# Designing an antibody Fv against ATP synthase subunit delta

The target is ATP synthase subunit delta from Bacteroidota, or possibly one domain of it: MNNGKISTRYARALLYSAKEKHSEDKVYIDICLLNKAFSDFPELKHAISSPTITDEDKMKLLTTAVGKDANAETLLFIKFIIQKKREDYMPFIGLMYERLYHEEKRIVLSTVTTAVEIPKETASAITSYISKLRNATVELRTKTDSSIIGGFILDIEDNRMDASIKGQLSKLYKYAGH

The starting Fv, numbered sequentially along its heavy (H:) and light (L:) chains: VH: QVQLKESGPGLVAPSQSLSITCTVSGFSLTDYGVNWVRQPPGKGLEWLGMIARDAMTAYNSALKSRLSISKDNSKSQVFLKMNSLHTDDTARYYCAREDGADFSYWGQGTTLTVSS VL: DIQMTQSPASLSASVGETVTITCRASGNIFELLAWYQQKQGKSPQLLVYYAENLADGVPSRFSGSGSGTQYSLKINSLQPEDFGSYYCQHDGLRGITFGGGTKLEIK

Structure prediction before any mutation:
């Protein structure tokens, strides 16, 4: 059995169910928090896969990861996965849901990496520029990496531009368009 | 090896209550959930409900008000209770072990007749 | 609230023929579907899980396929032991639903 295929089926089922309840946006927020929890706390993955941890405790761990305001569809899905003994798939299900959600909403994922944190206004300007260029909604993620010393790295989907910050927006446009 | 066996009263009057016991062997109820399915004579399968390894339950929404599923892990027994019986509840009742998204092991079933 | 509609309700075929049984879901079930065989007087037995995977010990003449709302079970080179009833089953977030069944009679 292809584990990626199984995880994608469950992620599609979640997105379809959430869309029927008009909650797919809130479920996306919950799933992003869960994905971050798996990334920040690798021990969470091991705990939910452990045969010595009860289903009730697994539910508590995952509910804590998504927070008190988690949507009912998210909680229903987590319970379903635990009941079906598919906890091992949960990290990849979360990543696939995020990917499917972006495709459904026509969201272009972009990442800007800088040596120091950029102002909110600058992030908004970059978002607007890419949105006009791609005729799509843009989710801009910012990263700070002092090891690049100065300048910026802009990733738009699979395309990368590695340049100094001092370049003009027209240079950014030229690289980001293809 | 893995076995499930249902036992029940056989014949019950309408409006009475039913209790059917599923006795399992070859696995622990702390490791696997058990589902209840019924089949009226000459008809198809109908899911009734389940009890998970942690004892959480879920029920067919059409029957939820009349059903109760419980278990005793130490006796390896799962119990189906159904209130307010109708003649339409006449069926063969199965328990089945859940293996992920499907039922790999089934009991032989026990027949319940609801007749005045 | 997924409903499973199975067709045909009954089917007669000769040994050696190929038959196909279909199951239609009222909404997309994303291949979260199993097939069961029930021989006369016996308990159901798992044939196919996740729409296309044969359970252990199931002959290769059985195959499952489908996506979305349309699923099929195909039996190649029908054998006398294939006589019985067949059921599809969806196991989803909102519960478990069986199809109405197909009775296969071999002539």
């Amino acid at each position: 059995m292809n584990n990626g295929k199984i995880s994608t089926r469950y992620a599609r089922a979640l997105l379809y169910s959430a869309k029927e309840k008009h909650s797919e946006d809130k479920v996306y927020i919950d799933i992003c928090l869960l994905n971050k929890a798996f990334s920040d706390f690798p021990e969470l993955k091991h705990a939910i896969s452990s045969p010595t941890i009860t289903d009730e405790d697994k539910m508590k761990l995952l509910t804590t990861a998504v927070g008190k305001d988690a949507n009912a569809e998210t909680l229903l899905f987590i319970k379903f996965i635990i009941q079906k003994k598919r906890e091992d798939y949960m990290p990849f299900i979360g990543l696939m849901y995020e990917r499917l959600y972006h495709e459904e909403k026509r969201i272009v994922l972009s990442t800007v990496t800088t040596a120091v944190e950029i102002p909110k206004e600058t992030a908004s300007a970059i978002t607007s520029y890419i949105s006009k260029l791609r005729n799509a909604t843009v989710e801009l993620r910012t990263k700070t990496d002092s090891s690049i010393i100065g300048g910026f790295i802009l990733d738009i989907e699979d395309n990368r531009m590695d340049a100094s910050i001092k370049g003009q927006l027209s240079k950014l446009y030229k690289y980001a368009g293809h | 090896q893995v076995q499930l066996k249902e036992s029940g009263p056989g014949l019950v009057a309408p409006s009475q209550s039913l209790s059917i016991t599923c006795t399992v062997s070859g696995f622990s109820l702390t490791d696997y959930g058990v589902n209840w399915v019924r089949q009226p004579p000459g008809k198809g399968l109908e899911w009734l409900g389940m009890i998970a390894r942690d004892a959480m339950t879920a029920y067919n929404s059409a029957l939820k008000s009349r059903l109760s599923i419980s278990k005793d892990n130490s006796k390896s027994q799962v119990f189906l209770k159904m209130n307010s019986l109708h003649t339409d509840d006449t069926a063969r009742y199965y328990c089945a072990r859940e293996d992920g998204a499907d039922f790999s092991y089934w009991g032989q079933g026990t027949t319940l007749t609801v007749s005045s | 609230d997924i409903q499973m509609t199975q067709s045909p309700a009954s089917l007669s075929a000769s040994v050696g023929e190929t038959v196909t049984i279909t199951c239609r879901a009222s909404g997309n079930i994303f291949e979260l579907l199993a097939w069961y065989q029930q021989k006369q007087g016996k308990s159901p037995q798992l044939l196919v899980y996740y729409a296309e995977n044969l359970a252990d010990g199931v002959p290769s003449r059985f195959s499952g396929s489908g996506s979305g709302t349309q699923y099929s079970l195909k039996i190649n080179s029908l054998q006398p032991e294939d006589f019985g009833s067949y059921y599809c089953q969806h196991d989803g977030l909102r519960g478990i639903t069986f199809g109405g069944g197909t009775k296969l009679e071999i002539k």

All structures and all effects on binding are computed, not measured.

## Trial 1: H:M56L

The substitution H:M56L, in CDR-H2, leaves predicted binding about the same. Leucine lies against target K79 just as methionine does, suggesting that either nonpolar side chain can cover the lysine's hydrocarbon stem. A new hydrogen bond from H:R53 to the backbone of target I82 brings no clear benefit, and the starting design is retained.

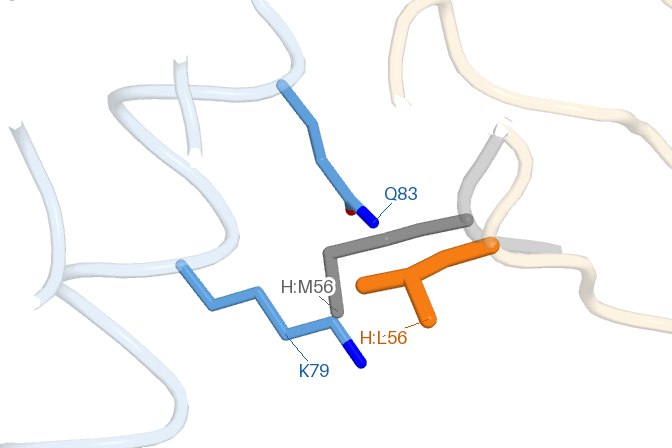
H:M56L beside target K79 and Q83, with the old side chain in gray, the new one in orange and target residues in blue. Dashes in these pictures mark polar contacts in a single prediction; the text goes by what most predictions agree on, which may be fewer bonds.

## Trial 2: L:L93I

In CDR-L3, L:L93I is predicted to improve binding. Leucine contacts target F77 and F80; isoleucine keeps both and also reaches A13 and L76. These helical residues form a hydrophobic patch, which a side chain that branches closer to the backbone appears to fit more fully. This variant becomes the best design so far.

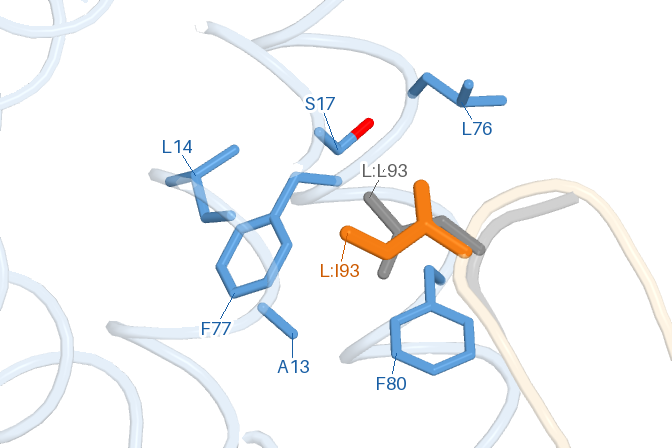
L:L93I among target A13, L14, S17, L76, F77 and F80.

## Trial 3: L:F30Y

The CDR-L1 substitution L:F30Y is predicted to bind far worse. Phenylalanine rests along a target helix, against R9, R12, A13 and Y16. With tyrosine, the complex cannot be modelled reliably, so its contacts are unknown. The added hydroxyl may lack room or a hydrogen-bonding partner. L:F30 stays.

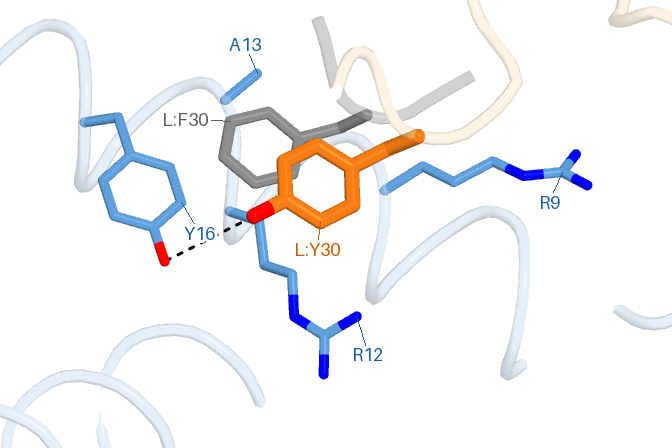
L:F30Y with target R9, R12, A13 and Y16.

## Trial 4: H:Y32F

With H:Y32F, in CDR-H1, the variant performs about as well in silico as the best design so far. Either ring only grazes target K85, so the hydroxyl probably contributes little. H:A52 loses its contact with target Q83 at no evident cost. The substitution is not adopted.

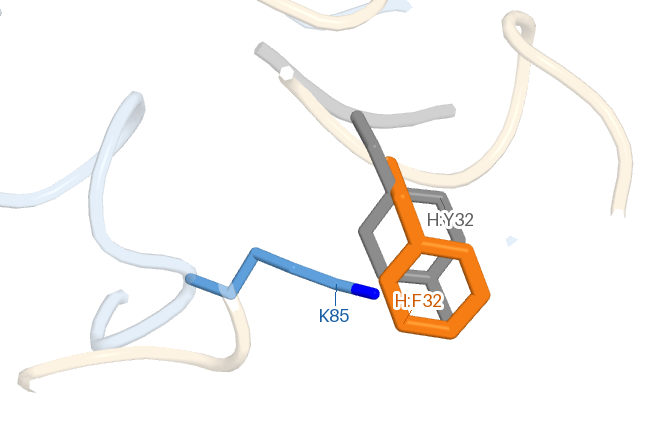
H:Y32F near target K85.

## Trial 5: L:I93Y and L:R94Q

Together, L:I93Y and L:R94Q are predicted to impair binding severely. Before the change, L:I93 occupies the hydrophobic patch, while its CDR-L3 neighbor L:R94 forms a salt bridge with target E73 and lies against the like-charged K21. The variant has no dependable binding geometry. Tyrosine may be too bulky, and glutamine cannot form a salt bridge, but this trial does not separate the effects. Both are discarded.

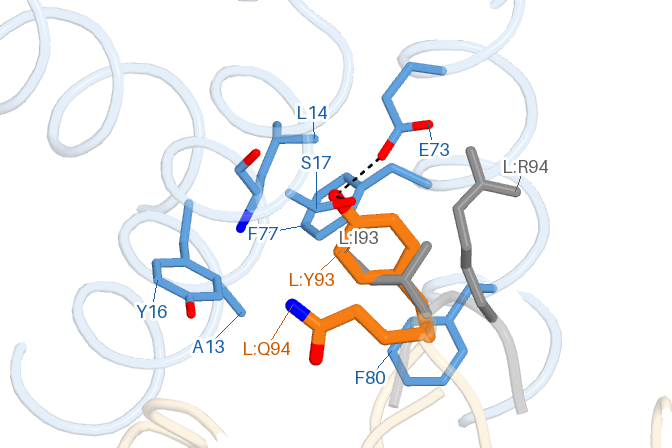
L:I93Y and L:R94Q with target A13, L14, Y16, S17, E73, F77 and F80.

## Trial 6: H:A58S and L:I96D

The modelled interface improves when H:A58S is combined with L:I96D. In CDR-H2, an alanine with no persistent target contact becomes a serine that hydrogen-bonds to target Q83. In CDR-L3, an isoleucine that only brushes target K84 becomes an aspartate that forms a salt bridge with it. The backbone of H:T57 also gains a hydrogen bond to target K79.

Each substitution gives a polar target residue a complementary partner, so either or both could account for the gain. Both enter the best design so far.

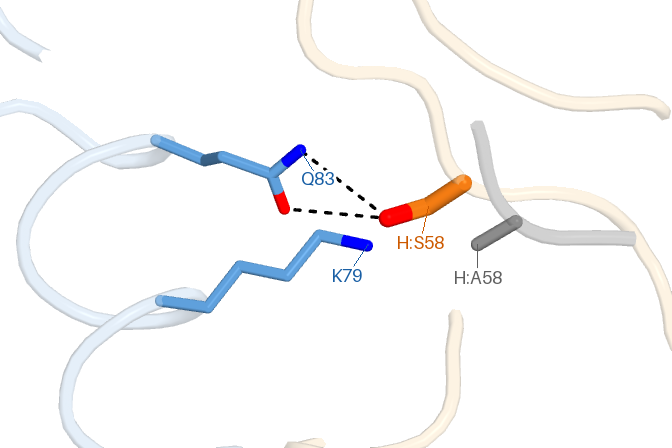
H:A58S with target K79 and Q83.

## Trial 7: H:S58G and L:E31L

For H:S58G with L:E31L, the predicted effect is strongly negative. Glycine removes the hydroxyl that bonds to target Q83. Leucine removes the CDR-L1 carboxylate that pairs with target R9, offering a nonpolar group to a charged residue. No trustworthy model of the complex emerges, and the cost cannot be assigned to either change. H:S58 and L:E31 are kept.

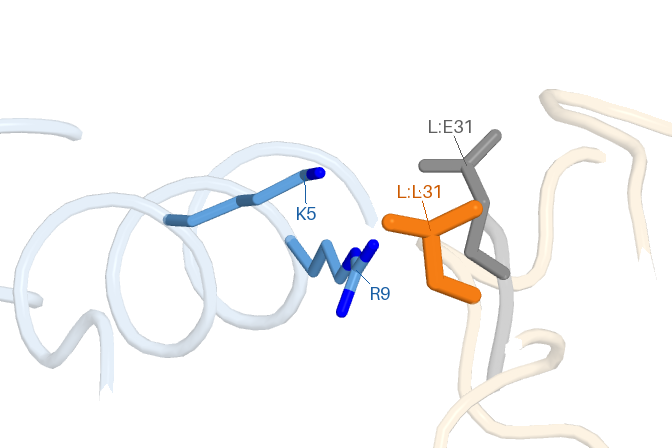
L:E31L near target K5 and R9, with the variant laid onto the earlier design's pose.

## Trial 8: L:I93V and L:R94S

The pair L:I93V and L:R94S underperforms by a wide margin in silico. Valine offers less surface to the hydrophobic patch, and serine has neither the charge nor the reach of the arginine, which here engages target E73 and hydrogen-bonds to S17. The variant's placement on the target is uncertain, and either loss might be responsible. Neither substitution is carried forward.

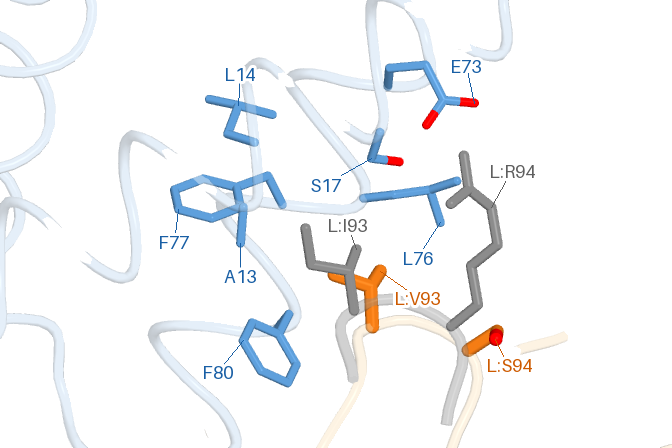
L:I93V and L:R94S with target A13, L14, S17, E73, L76, F77 and F80.

## Trial 9: L:I93V

On its own, L:I93V is predicted to bind far worse. Valine still touches target L76 and F80 but loses A13 and F77. A single methylene group thus matters greatly, and this substitution could suffice to explain trial 8. Leucine has isoleucine's size and valine its branching, yet neither does as well, suggesting that the patch needs both features. L:I93 remains.

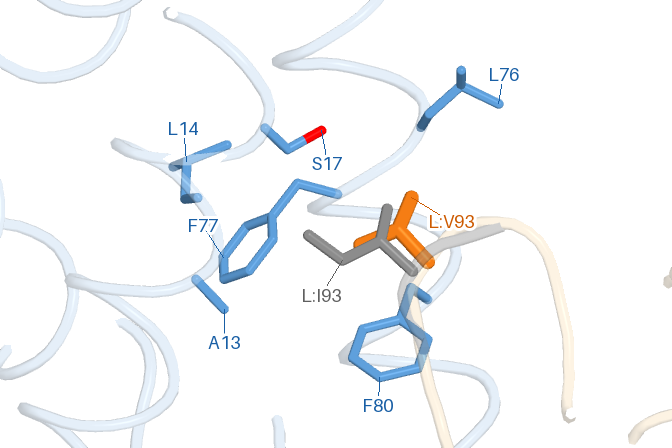
L:I93V among target A13, L14, S17, L76, F77 and F80.

## Trial 10: L:R94Y

The modelled interface deteriorates sharply with L:R94Y. Arginine provides a salt bridge to target E73 and a hydrogen bond to S17, whereas the tyrosine variant cannot be positioned with confidence. Removing the positive charge near target K21 evidently does not compensate. A long, cationic side chain seems to be needed, consistent with the glutamine and serine variants, although those also change L:I93. The arginine is retained.

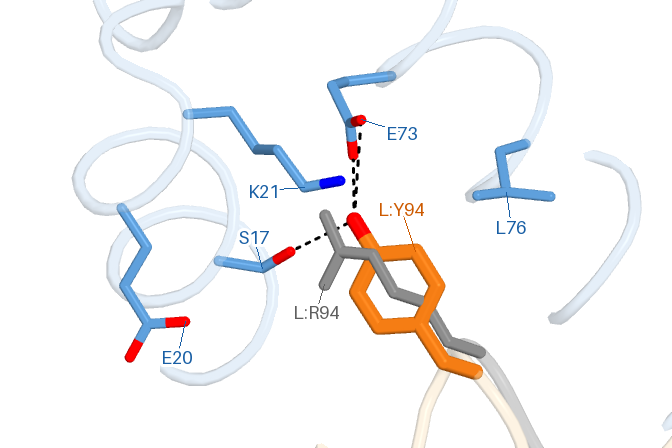
L:R94Y with target S17, E20, K21, E73 and L76.

## Trial 11: H:D54G

In CDR-H2, H:D54G is predicted to improve binding greatly. The aspartate contacts target T54 and D55 and hydrogen-bonds to the backbone of D55 and E56, but it also holds a negative charge close to that of D55. Glycine removes this charge and bonds to target D55 through its own backbone. Elsewhere, H:M56 gains contact with target I82, and the backbone of L:N28 hydrogen-bonds to target Y16.

Relief of repulsion probably outweighs the lost side-chain bonds, and glycine's flexibility may help the loop settle. This is now the best design so far.

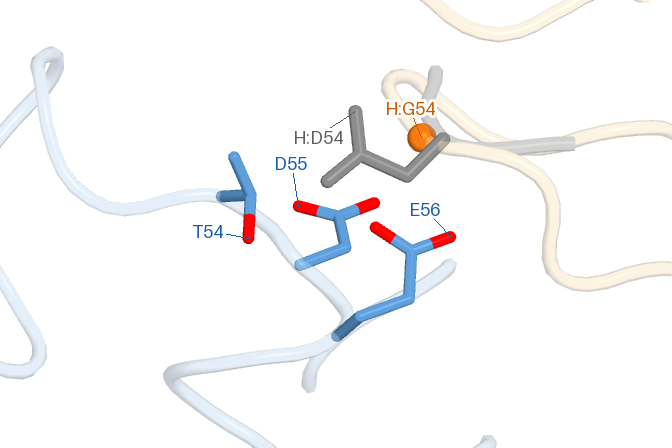
H:D54G beside target T54, D55 and E56.

## Trial 12: H:A52H

H:A52H, also in CDR-H2, underperforms in silico. Histidine touches target Q83 as alanine does, but nearby H:M56 loses its contacts with target I82 and Q83, including its backbone hydrogen bond to Q83. The larger ring likely pushes this part of the loop away from the target. Alanine is kept.

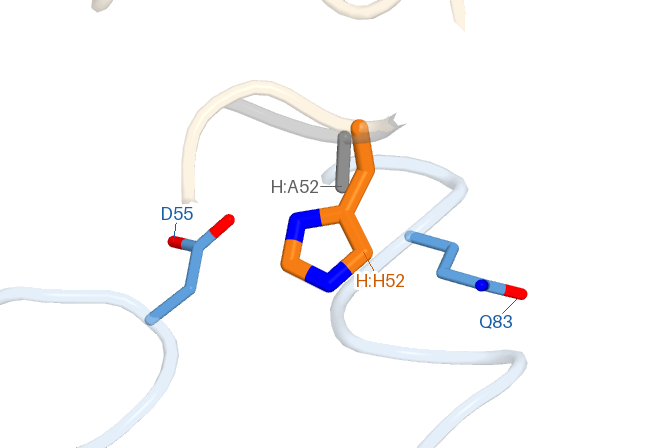
H:A52H with target D55 and Q83.

## Trial 13: L:D91E

The predicted effect of L:D91E, in CDR-L3, is neutral. Glutamate preserves the salt bridge and side-chain contact with target K84, while giving up aspartate's contact with F80. Charge appears to matter more than length here, perhaps because lysine is flexible enough to meet either acid. The design keeps L:D91.

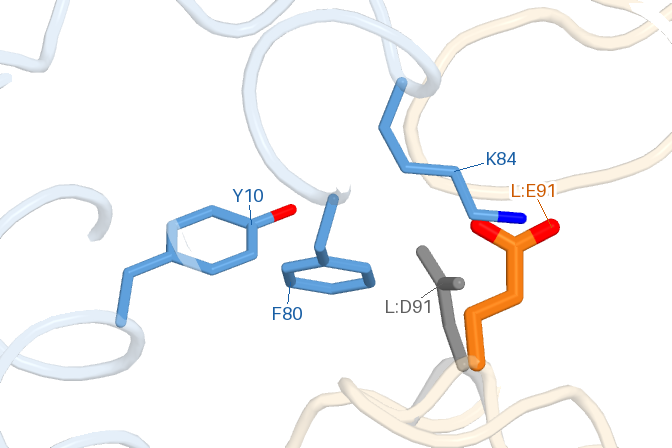
L:D91E with target Y10, F80 and K84.

## Trial 14: H:E98A and L:I93G

Combining H:E98A with L:I93G is predicted to impair binding heavily. Alanine eliminates the CDR-H3 salt bridge to target K84, and glycine leaves no side chain for the hydrophobic patch. No reliable complex is obtained. Because even valine is poorly tolerated in place of L:I93, glycine might explain the whole result, leaving the importance of H:E98 unresolved. Both substitutions are dropped.

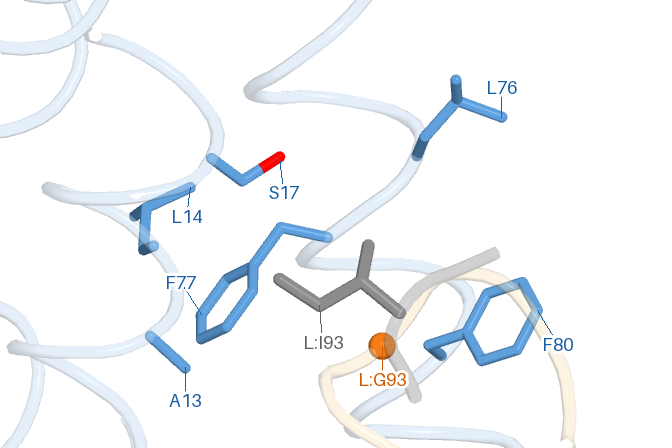
L:I93G among target A13, L14, S17, L76, F77 and F80.

## Trial 15: H:R53N and L:L32V

The variant carrying H:R53N and L:L32V is predicted to bind much worse. In CDR-H2, arginine forms salt bridges with target D55 and E87, lies against K85 and bonds to the I82 backbone; asparagine only skims D55. In CDR-L1, leucine sits against target Y10, while the shorter valine makes marginal contact with R9 and Y10.

L:Y50 also loses its packing against target Y10, and L:D91 against F80, although L:F30 gains contact with R9. Both chains appear to loosen, so neither substitution can be singled out, and neither is kept.

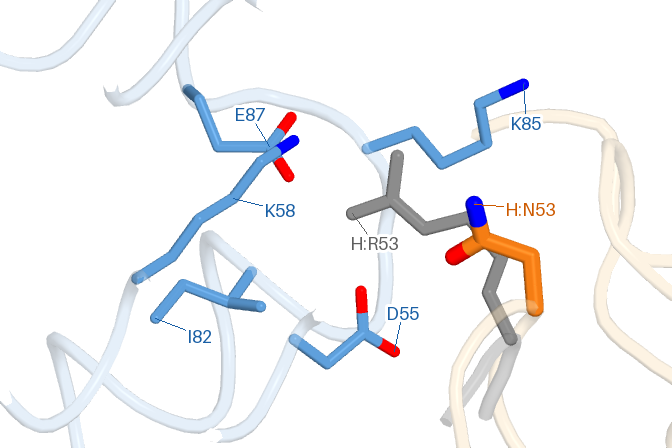
H:R53N with target D55, K58, I82, K85 and E87.

## Trial 16: H:D31G and L:G92D

The predicted effect of H:D31G with L:G92D is negative. In CDR-H1, glycine preserves the backbone hydrogen bond to target K85. In CDR-L3, aspartate is as marginal a contact for target F80 as glycine is. The clearer changes lie elsewhere: L:I93 loses target A13 and L76, while L:Y49 and L:Y50 pick up M1. Replacing the adjacent glycine may shift L:I93 out of place, but a contribution from H:D31G cannot be excluded. The pair is set aside.

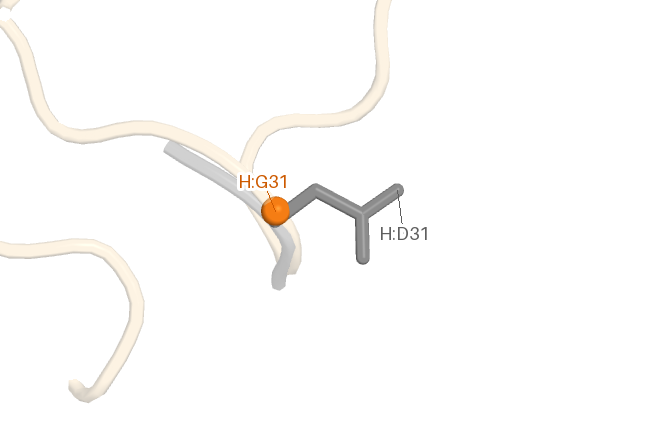
H:D31G, with no target residue close enough to be drawn.

## Trial 17: H:R53S

H:R53S leaves predicted binding essentially unchanged. The salt bridges to target D55 and E87 disappear, as does the backbone hydrogen bond from H:D31 to target K85. In exchange, serine hydrogen-bonds to D55 and K85 and removes a positive charge near K58, which may balance the losses.

Arginine is therefore not essential. The result of trial 15 could reflect L:L32V, asparagine's failure to make replacement bonds, or both. With no clear gain, H:R53 stays.

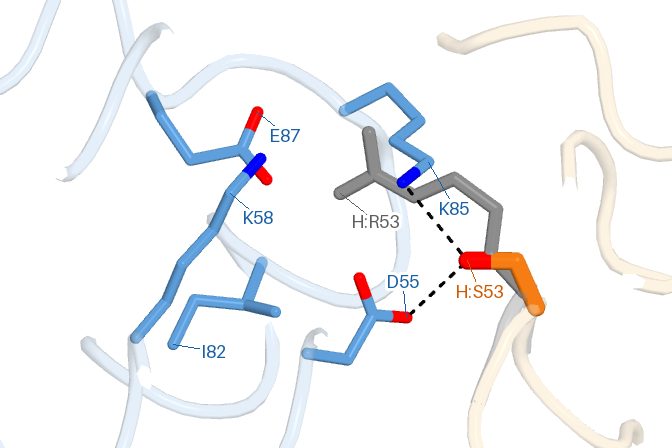
H:R53S with target D55, K58, I82, K85 and E87.

## The final design

The best design overall carries L:L93I, H:A58S, L:I96D and H:D54G. It is predicted to bind far better than the starting Fv, and its interface is modelled with confidence.

Final sequence: VH: QVQLKESGPGLVAPSQSLSITCTVSGFSLTDYGVNWVRQPPGKGLEWLGMIARGAMTSYNSALKSRLSISKDNSKSQVFLKMNSLHTDDTARYYCAREDGADFSYWGQGTTLTVSS VL: DIQMTQSPASLSASVGETVTITCRASGNIFELLAWYQQKQGKSPQLLVYYAENLADGVPSRFSGSGSGTQYSLKINSLQPEDFGSYYCQHDGIRGDTFGGGTKLEIK

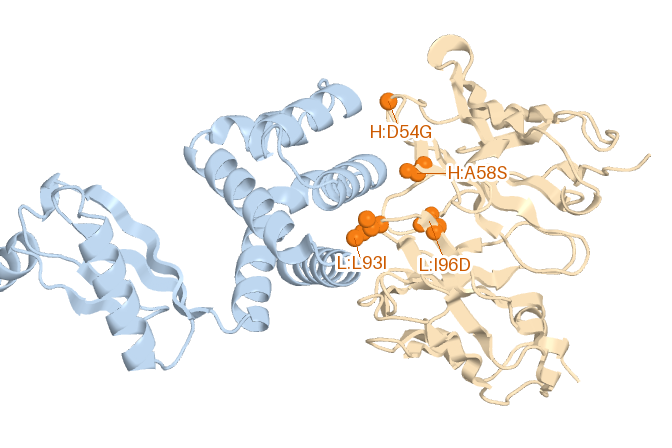
The final complex, with the target in pale blue, the binder in pale orange and side chains that differ from the start as orange spheres.

## What this target wants from a binder

The predictions favor a closely fitted light chain. Isoleucine at L:93 best suits the hydrophobic patch of target A13, L76, F77 and F80. Beside it, L:R94 supplies a long, positive side chain for target E73 and S17, and L:F30 lays a nonpolar ring against target R12, A13 and Y16. L:L32 and L:Y50 cover target Y10, though neither is tested alone.

Acidic side chains complement the target's basic residues in the models: L:D91, L:D96 and H:E98 surround K84, and L:E31 and L:E52 meet R9. Either acid serves at L:91, while the individual contributions of the others remain unresolved.

In CDR-H2, the predictions favor glycine at H:54 beside target D55, a small residue at H:52, and methionine or leucine at H:56 against target K79. Arginine or serine at H:53 can engage target D55, and serine at H:58, adopted together with L:D96, offers a hydrogen bond to target Q83.

They disfavor shrinking L:I93, placing tyrosine at L:30 or L:94, adding bulk at H:52, and setting a carboxylate at H:54 against the acidic target D55.